The binder covered a mostly helical surface of a HigA family addiction module antidote protein from Pseudomonadota. Nonpolar and aromatic side chains lay among polar and charged ones on this surface, which also took in short stretches of loop.

Target sequence: MATVAHHPGEVLAQQLEAVGVSPTELARQLDVPANRITQIVKGKRGITGDSALRLAHWFGNEPHFWMDLQARYDLNLAEAESGQAIRALPTGPSARRHKTNKHVQGA

Starting minibinder, 70 residues: SEDDYYKRNFPGLGRRIAEAIGDPEEGRRAVNRVIDAYAAAMGFPPEKKERLKAILLPFVTQFQREIAAQ

None of these binders was made or assayed, and all structures and binding effects were computed.

The binder's first helix lay across the target's Gln15, Ala18, Val19 and the stretch from Trp58 to Phe65. Its second helix met the target's His6, Val11, Gln14, Gln15, Ala18, Phe65 and Leu69. Each design edited the working design, the best binder so far, and was compared with it.

## Design 1: position 16

Arg16→Phe, in the binder's first helix, was predicted to weaken binding. Arginine had rested against the target's Val19 and Trp58 and donated a hydrogen bond to the Trp58 backbone. Phenylalanine kept both neighbours and reached the target's Phe59, but its ring could not form that bond, which may have outweighed the added contact.

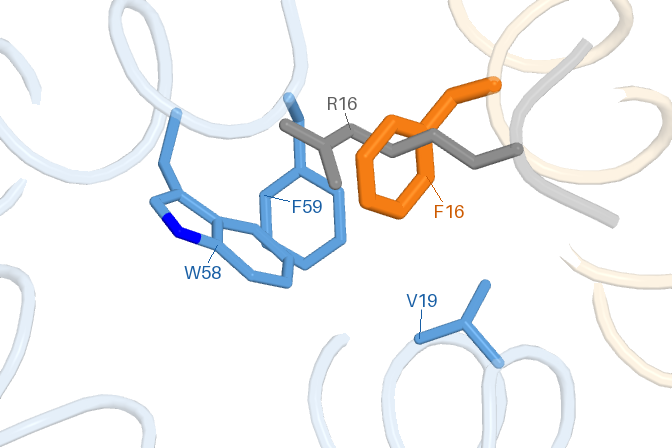
Arg16→Phe beside target Val19, Trp58 and Phe59, with the old side chain gray, the new one orange and target residues blue. These views use one predicted model apiece and draw its polar contacts as dashes; only those that persist from model to model count as bonds in the text.

## Design 2: position 34

With Val34→Ala, in the second helix, predicted affinity was much lower. Valine had fitted against the target's Gln14 and Gln15, whereas alanine only grazed them. Removing two methyl groups probably left this spot underfilled.

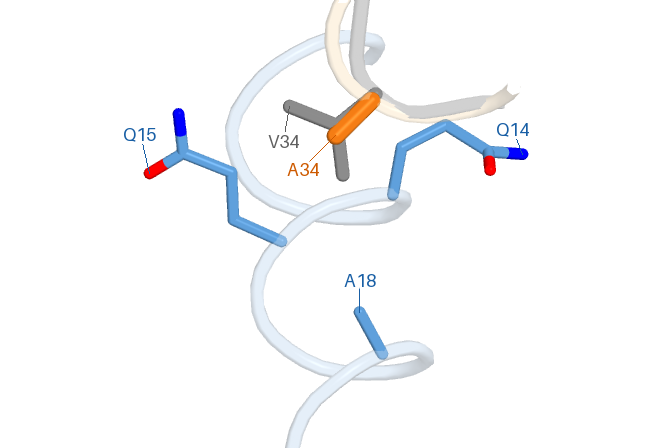
Val34→Ala with target Gln14, Gln15 and Ala18.

## Design 3: position 34

Val34→His was expected to reduce affinity sharply. Histidine formed a hydrogen bond with the target's Gln15 but lost Gln14, and the binder's Ala37 lost the target's Val11. A flat, polar ring seemed a poor substitute for an aliphatic side chain, even with a bonding partner.

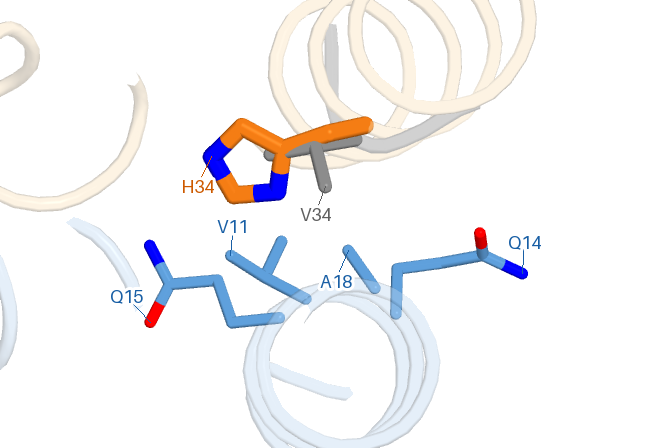
Val34→His with target Val11, Gln14, Gln15 and Ala18.

## Design 4: position 34

Val34→Leu left predicted affinity about the same. Leucine lay against the target's Gln15 without valine's Gln14 contact, while the binder's Leu13 gained a backbone hydrogen bond to Gln15 and contact with the target's Phe65. Position 34 apparently suited an aliphatic side chain larger than alanine. The working design kept valine.

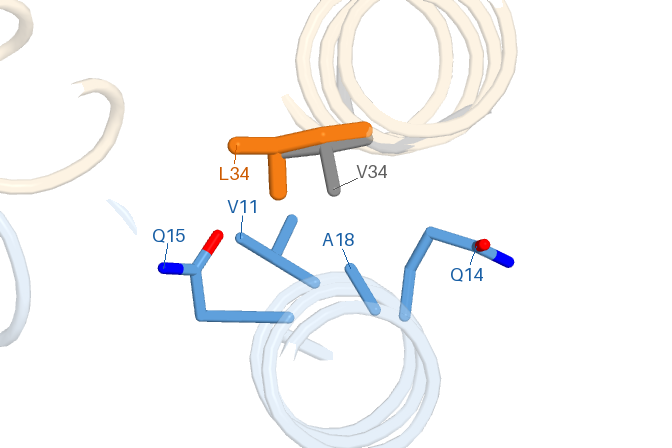
Val34→Leu with target Val11, Gln14, Gln15 and Ala18.

## Design 5: position 20

Ala20→Met, in the first helix, was predicted to diminish binding. Both side chains touched the target's Val19, and the longer one found no new partner. The contacts did not explain the loss.

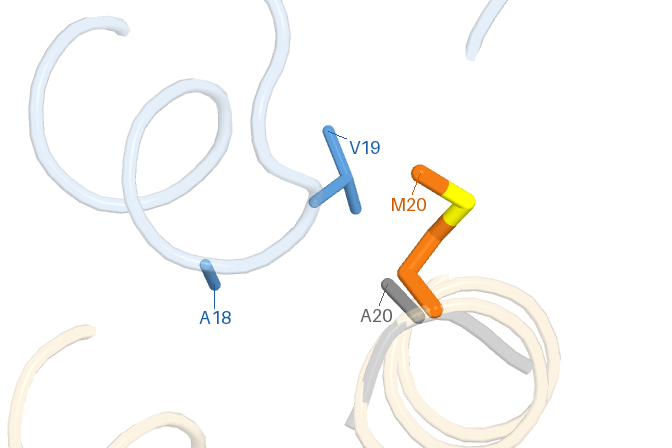
Ala20→Met with target Ala18 and Val19.

## Design 6: positions 30 and 37

Together, Ala30→Leu and Ala37→Trp were predicted to weaken binding greatly. Leucine kept alanine's contact with the target's Ala18, while tryptophan retained the target's Gln14 but exchanged Val11 for Glu10. The binder's Arg33 gained a hydrogen bond to the target's Gln14 and a salt bridge to its Glu17. The extra bulk may have disturbed the seating of the second helix, though neither edit could be blamed alone.

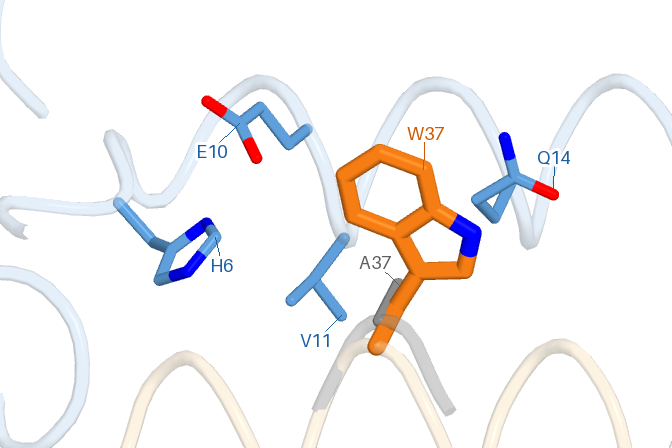
Ala37→Trp with target His6, Glu10, Val11 and Gln14.

## Design 7: positions 12 and 30

Predicted affinity was lower with Gly12→Leu and Ala30→Glu. In the first helix, glycine had only brushed the target's Phe59, and leucine instead met its Gly60. Glutamate still touched the target's Ala18, placing a charge beside a nonpolar methyl group. That mismatch was a possible cause, but the edits were not separated.

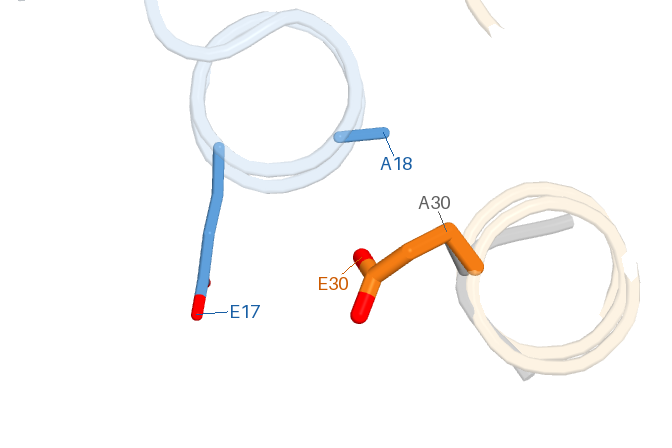
Ala30→Glu with target Glu17 and Ala18.

## Design 8: position 13

Leu13→Asn, in the first helix, had no clear effect on predicted binding. Leucine had leaned on the target's Gln15 and Phe59, whereas asparagine just skimmed Phe59. Elsewhere, the binder's Met42 gained a backbone hydrogen bond to the target's Arg72, and its Tyr5 lost a hydrogen bond to the target's Asp68. Leucine's contacts appeared dispensable, but the edit was not adopted here.

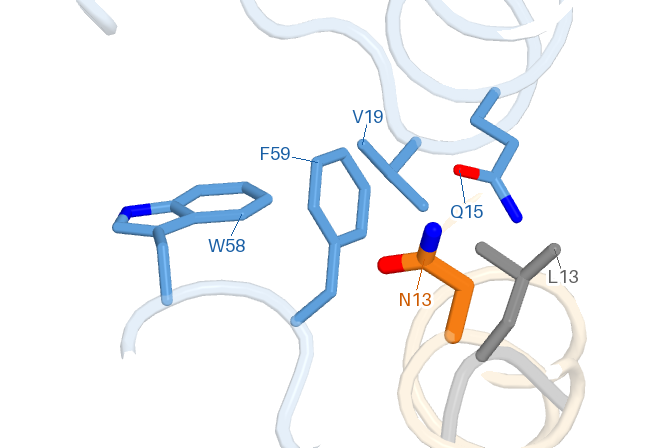
Leu13→Asn with target Gln15, Val19, Trp58 and Phe59.

## Design 9: position 33

Arg33→Gln, in the second helix, was expected to reduce affinity. Neither side chain made more than glancing contact with the target's Gln14. The edit removed a positive charge, but the contacts offered no explanation for the result.

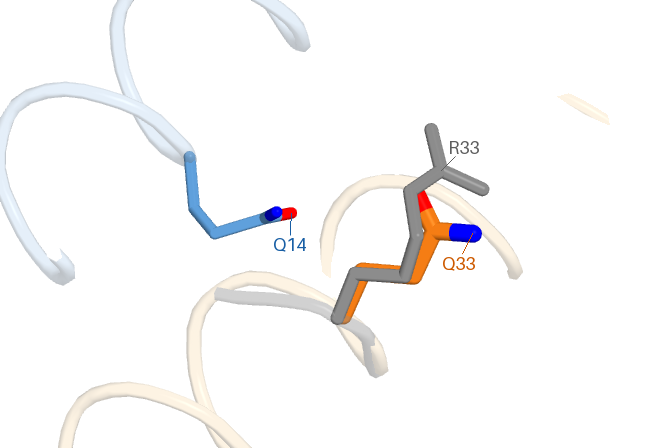
Arg33→Gln with target Gln14.

## Design 10: positions 16 and 37

The pair Arg16→Ile and Ala37→Phe was predicted to diminish binding. Isoleucine touched the target's Val19 and Phe59 but gave up Trp58 and the hydrogen bond to its backbone. Phenylalanine, like tryptophan before it, met the target's Glu10 and Gln14 and lost Val11. Either change could have been responsible.

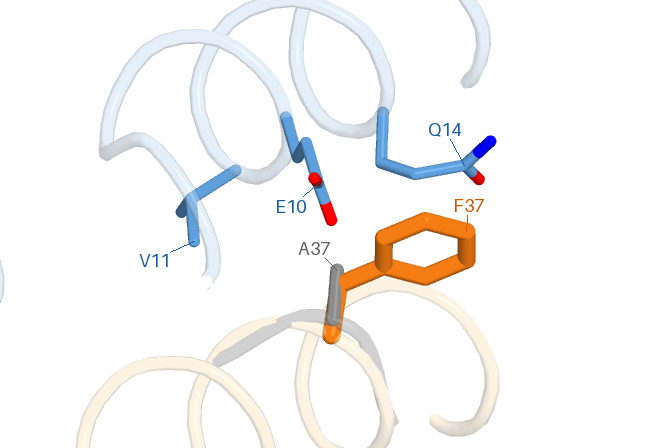
Ala37→Phe with target Glu10, Val11 and Gln14.

## Design 11: position 16

For Arg16→Tyr, predicted affinity was lower. Tyrosine preserved contact with the target's Val19 and Trp58, yet its hydroxyl did not replace arginine's hydrogen bond. Arginine's flexible chain and polar tip seemed to suit this site better than either ring.

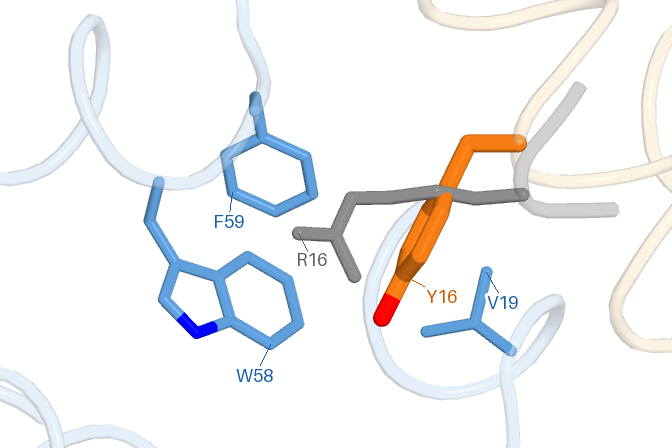
Arg16→Tyr with target Val19, Trp58 and Phe59.

## Design 12: positions 13 and 41

Combining Leu13→Asn with Ala41→Val was predicted to strengthen binding. Asparagine loosened leucine's contacts with the target's Gln15 and Phe59. In the second helix, Ala41 had sat loosely near the target's His6, Val11, Leu69, Arg72 and Asn76, whereas valine nestled against His6, Pro8 and Leu69. Since Leu13→Asn alone had been neutral, the gain probably came from valine filling this largely nonpolar recess. Both edits entered the working design.

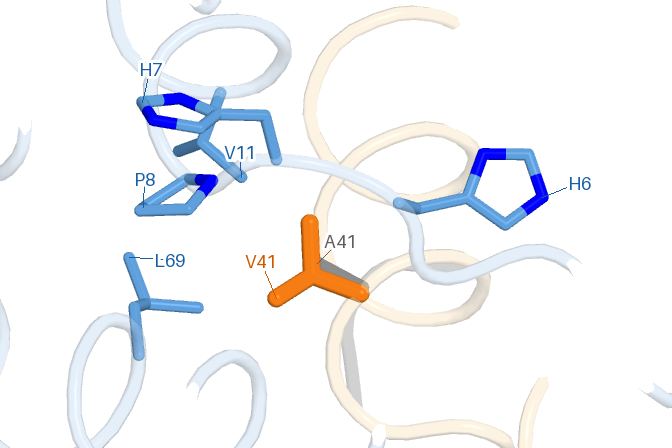
Ala41→Val with target His6, His7, Pro8, Val11 and Leu69.

## Design 13: positions 16 and 42

Arg16→Val with Met42→Tyr was expected to reduce affinity. In the updated working design, Arg16 lay against the target's Trp58 without the earlier hydrogen bond, and valine traded that contact for the target's Val19. Tyrosine kept methionine's partners, the target's Leu69 and Arg72, while the binder's Val41 gained contact with Arg72 and a backbone hydrogen bond to the target's Asn76. Losing Trp58 may have mattered, but the effect of tyrosine was not isolated.

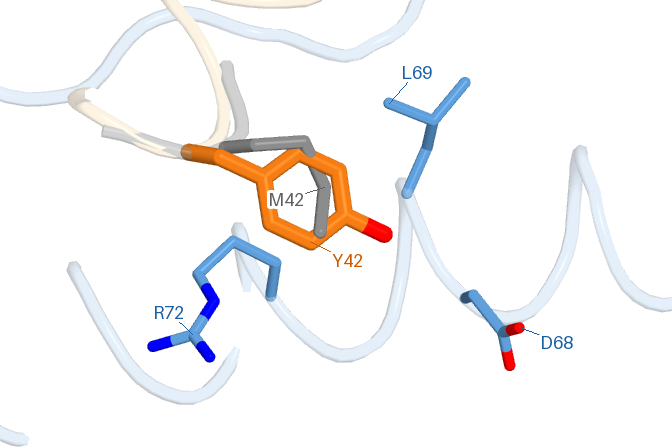
Met42→Tyr with target Asp68, Leu69 and Arg72.

## Design 14: positions 16 and 20

Arg16→Ile and Ala20→Ile were jointly predicted to weaken binding. Ile16 left the target's Trp58 for Val19, which Ile20 also touched, as alanine had. The result agreed with earlier losses at both positions, without showing how much each contributed.

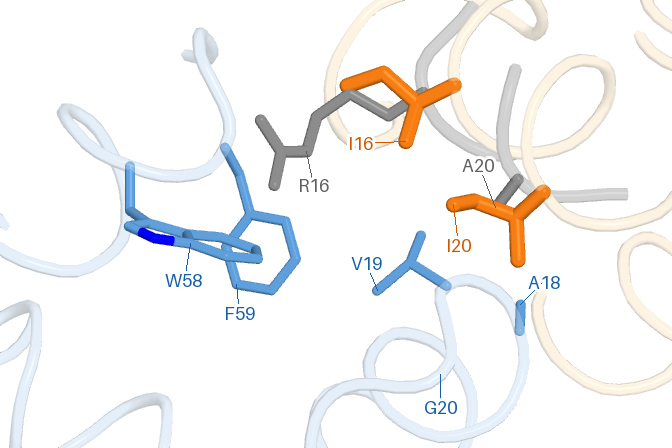
Ala20→Ile and Arg16→Ile with target Ala18, Val19, Gly20, Trp58 and Phe59.

## Design 15: position 9

Asn9→Gln, in the first helix, was predicted to boost binding. Asparagine had contacted the target's Asn61, Glu62 and Phe65 and formed a hydrogen bond with the Glu62 backbone. Glutamine lost Asn61 but kept the rest and added a hydrogen bond to the Glu62 side chain, plausibly through its longer reach. The binder's Tyr38 also gained the target's Val11, although its Ala30 and Ala37 lost the target's Ala18 and Glu10, respectively. The edit was carried forward.

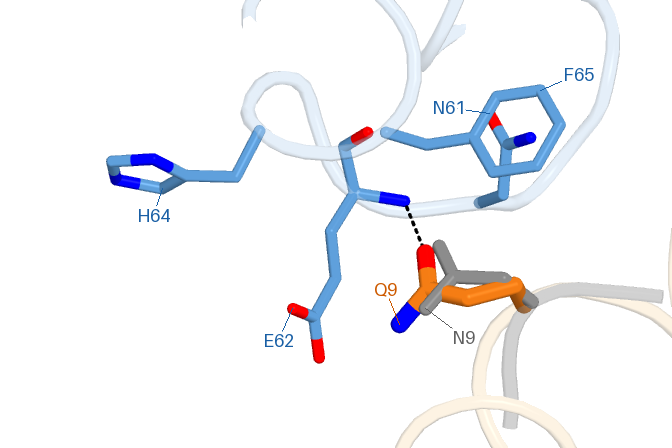
Asn9→Gln with target Asn61, Glu62, His64 and Phe65.

## Design 16: positions 8 and 17

With Arg8→Gln and Ile17→Ala, both in the first helix, predicted affinity was far lower. Arginine's salt bridge to the target's Glu62 disappeared, leaving the neutral glutamine in faint contact with the target's Gly60 and Asn61. The binder's Gln9 also lost its bond to the Glu62 side chain. Ala17 still touched the target's Ala18, as isoleucine had. The weakened hold on Glu62 was a likely cause, though the smaller side chain at 17 may have shared the blame.

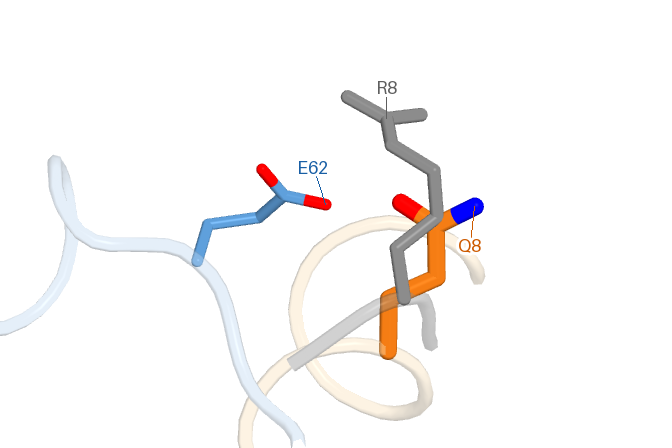
Arg8→Gln with target Glu62.

## Design 17: position 41

The reversion Val41→Ala was expected to reduce affinity substantially. Valine had fitted against the target's His6, Pro8, Val11 and Leu69, whereas alanine lost Pro8 and scarcely reached the others. The binder's Asn13 and Tyr38 also lost the target's Gln15 and Val11, respectively. This single edit supported the inference that valine had driven the gain in design 12.

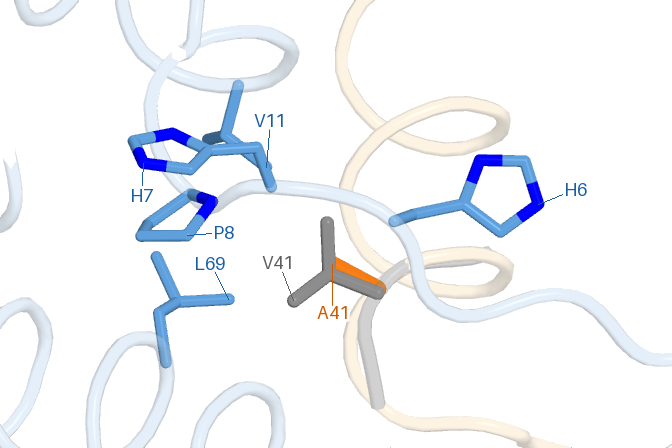
Val41→Ala with target His6, His7, Pro8, Val11 and Leu69.

## Design 18: position 58

Pro58→Ala, in the binder's third helix, was predicted to strengthen binding. Neither residue made steady contact with the target, but the binder's Ala30 regained the target's Ala18 and its Met42 reached the target's Asp68. Proline disrupts helical hydrogen bonding, so its removal may have acted indirectly through the binder's fold. The edit was kept.

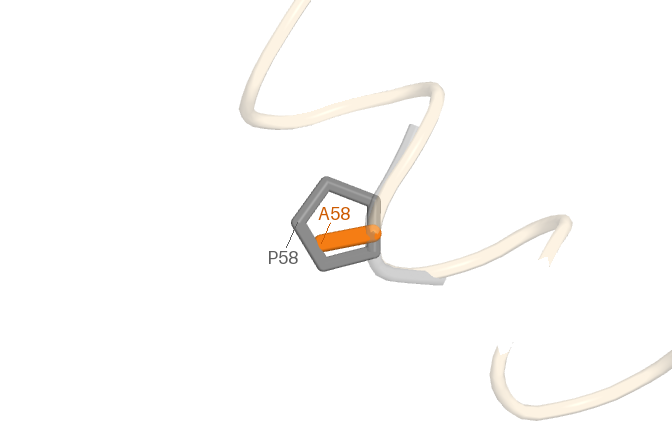
Pro58→Ala, with no target residue near enough to be drawn.

## The final design

Design 18 was the best overall, carrying Asn9→Gln, Leu13→Asn, Ala41→Val and Pro58→Ala. Its predicted affinity was much higher than that of the starting binder, and its interface was modelled with confidence.

Final sequence: SEDDYYKRQFPGNGRRIAEAIGDPEEGRRAVNRVIDAYAAVMGFPPEKKERLKAILLAFVTQFQREIAAQ

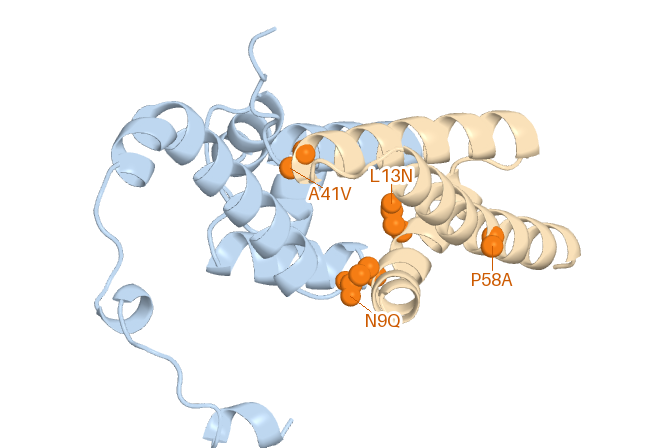
The whole final complex, with the target pale blue, the binder pale orange and side chains that differ from the start as orange spheres.

On the binder's first helix, the predictions favored polar side chains with reach: Gln9 hydrogen bonding to the target's Glu62, Arg16 against its Trp58 and, less certainly, Arg8 in a salt bridge with Glu62. Position 13 tolerated leucine or asparagine. On the second helix, they favored compact aliphatic side chains, with valine at 41 among the target's His6, Pro8, Val11 and Leu69, and valine or leucine at 34 against its Gln15. The binder's Tyr38 and Met42 extended this contact around the target's Leu69, though neither was tested alone. Away from the interface, alanine was preferred to proline at binder position 58.

The predictions argued against alanine at binder positions 34 and 41, histidine at 34, glutamine at 33, and aromatic or branched nonpolar replacements for Arg16. They also favored keeping alanine at binder positions 20, 30 and 37, facing the target's Val19, Ala18 and Val11, although larger residues at 30 and 37 were tried only alongside other edits.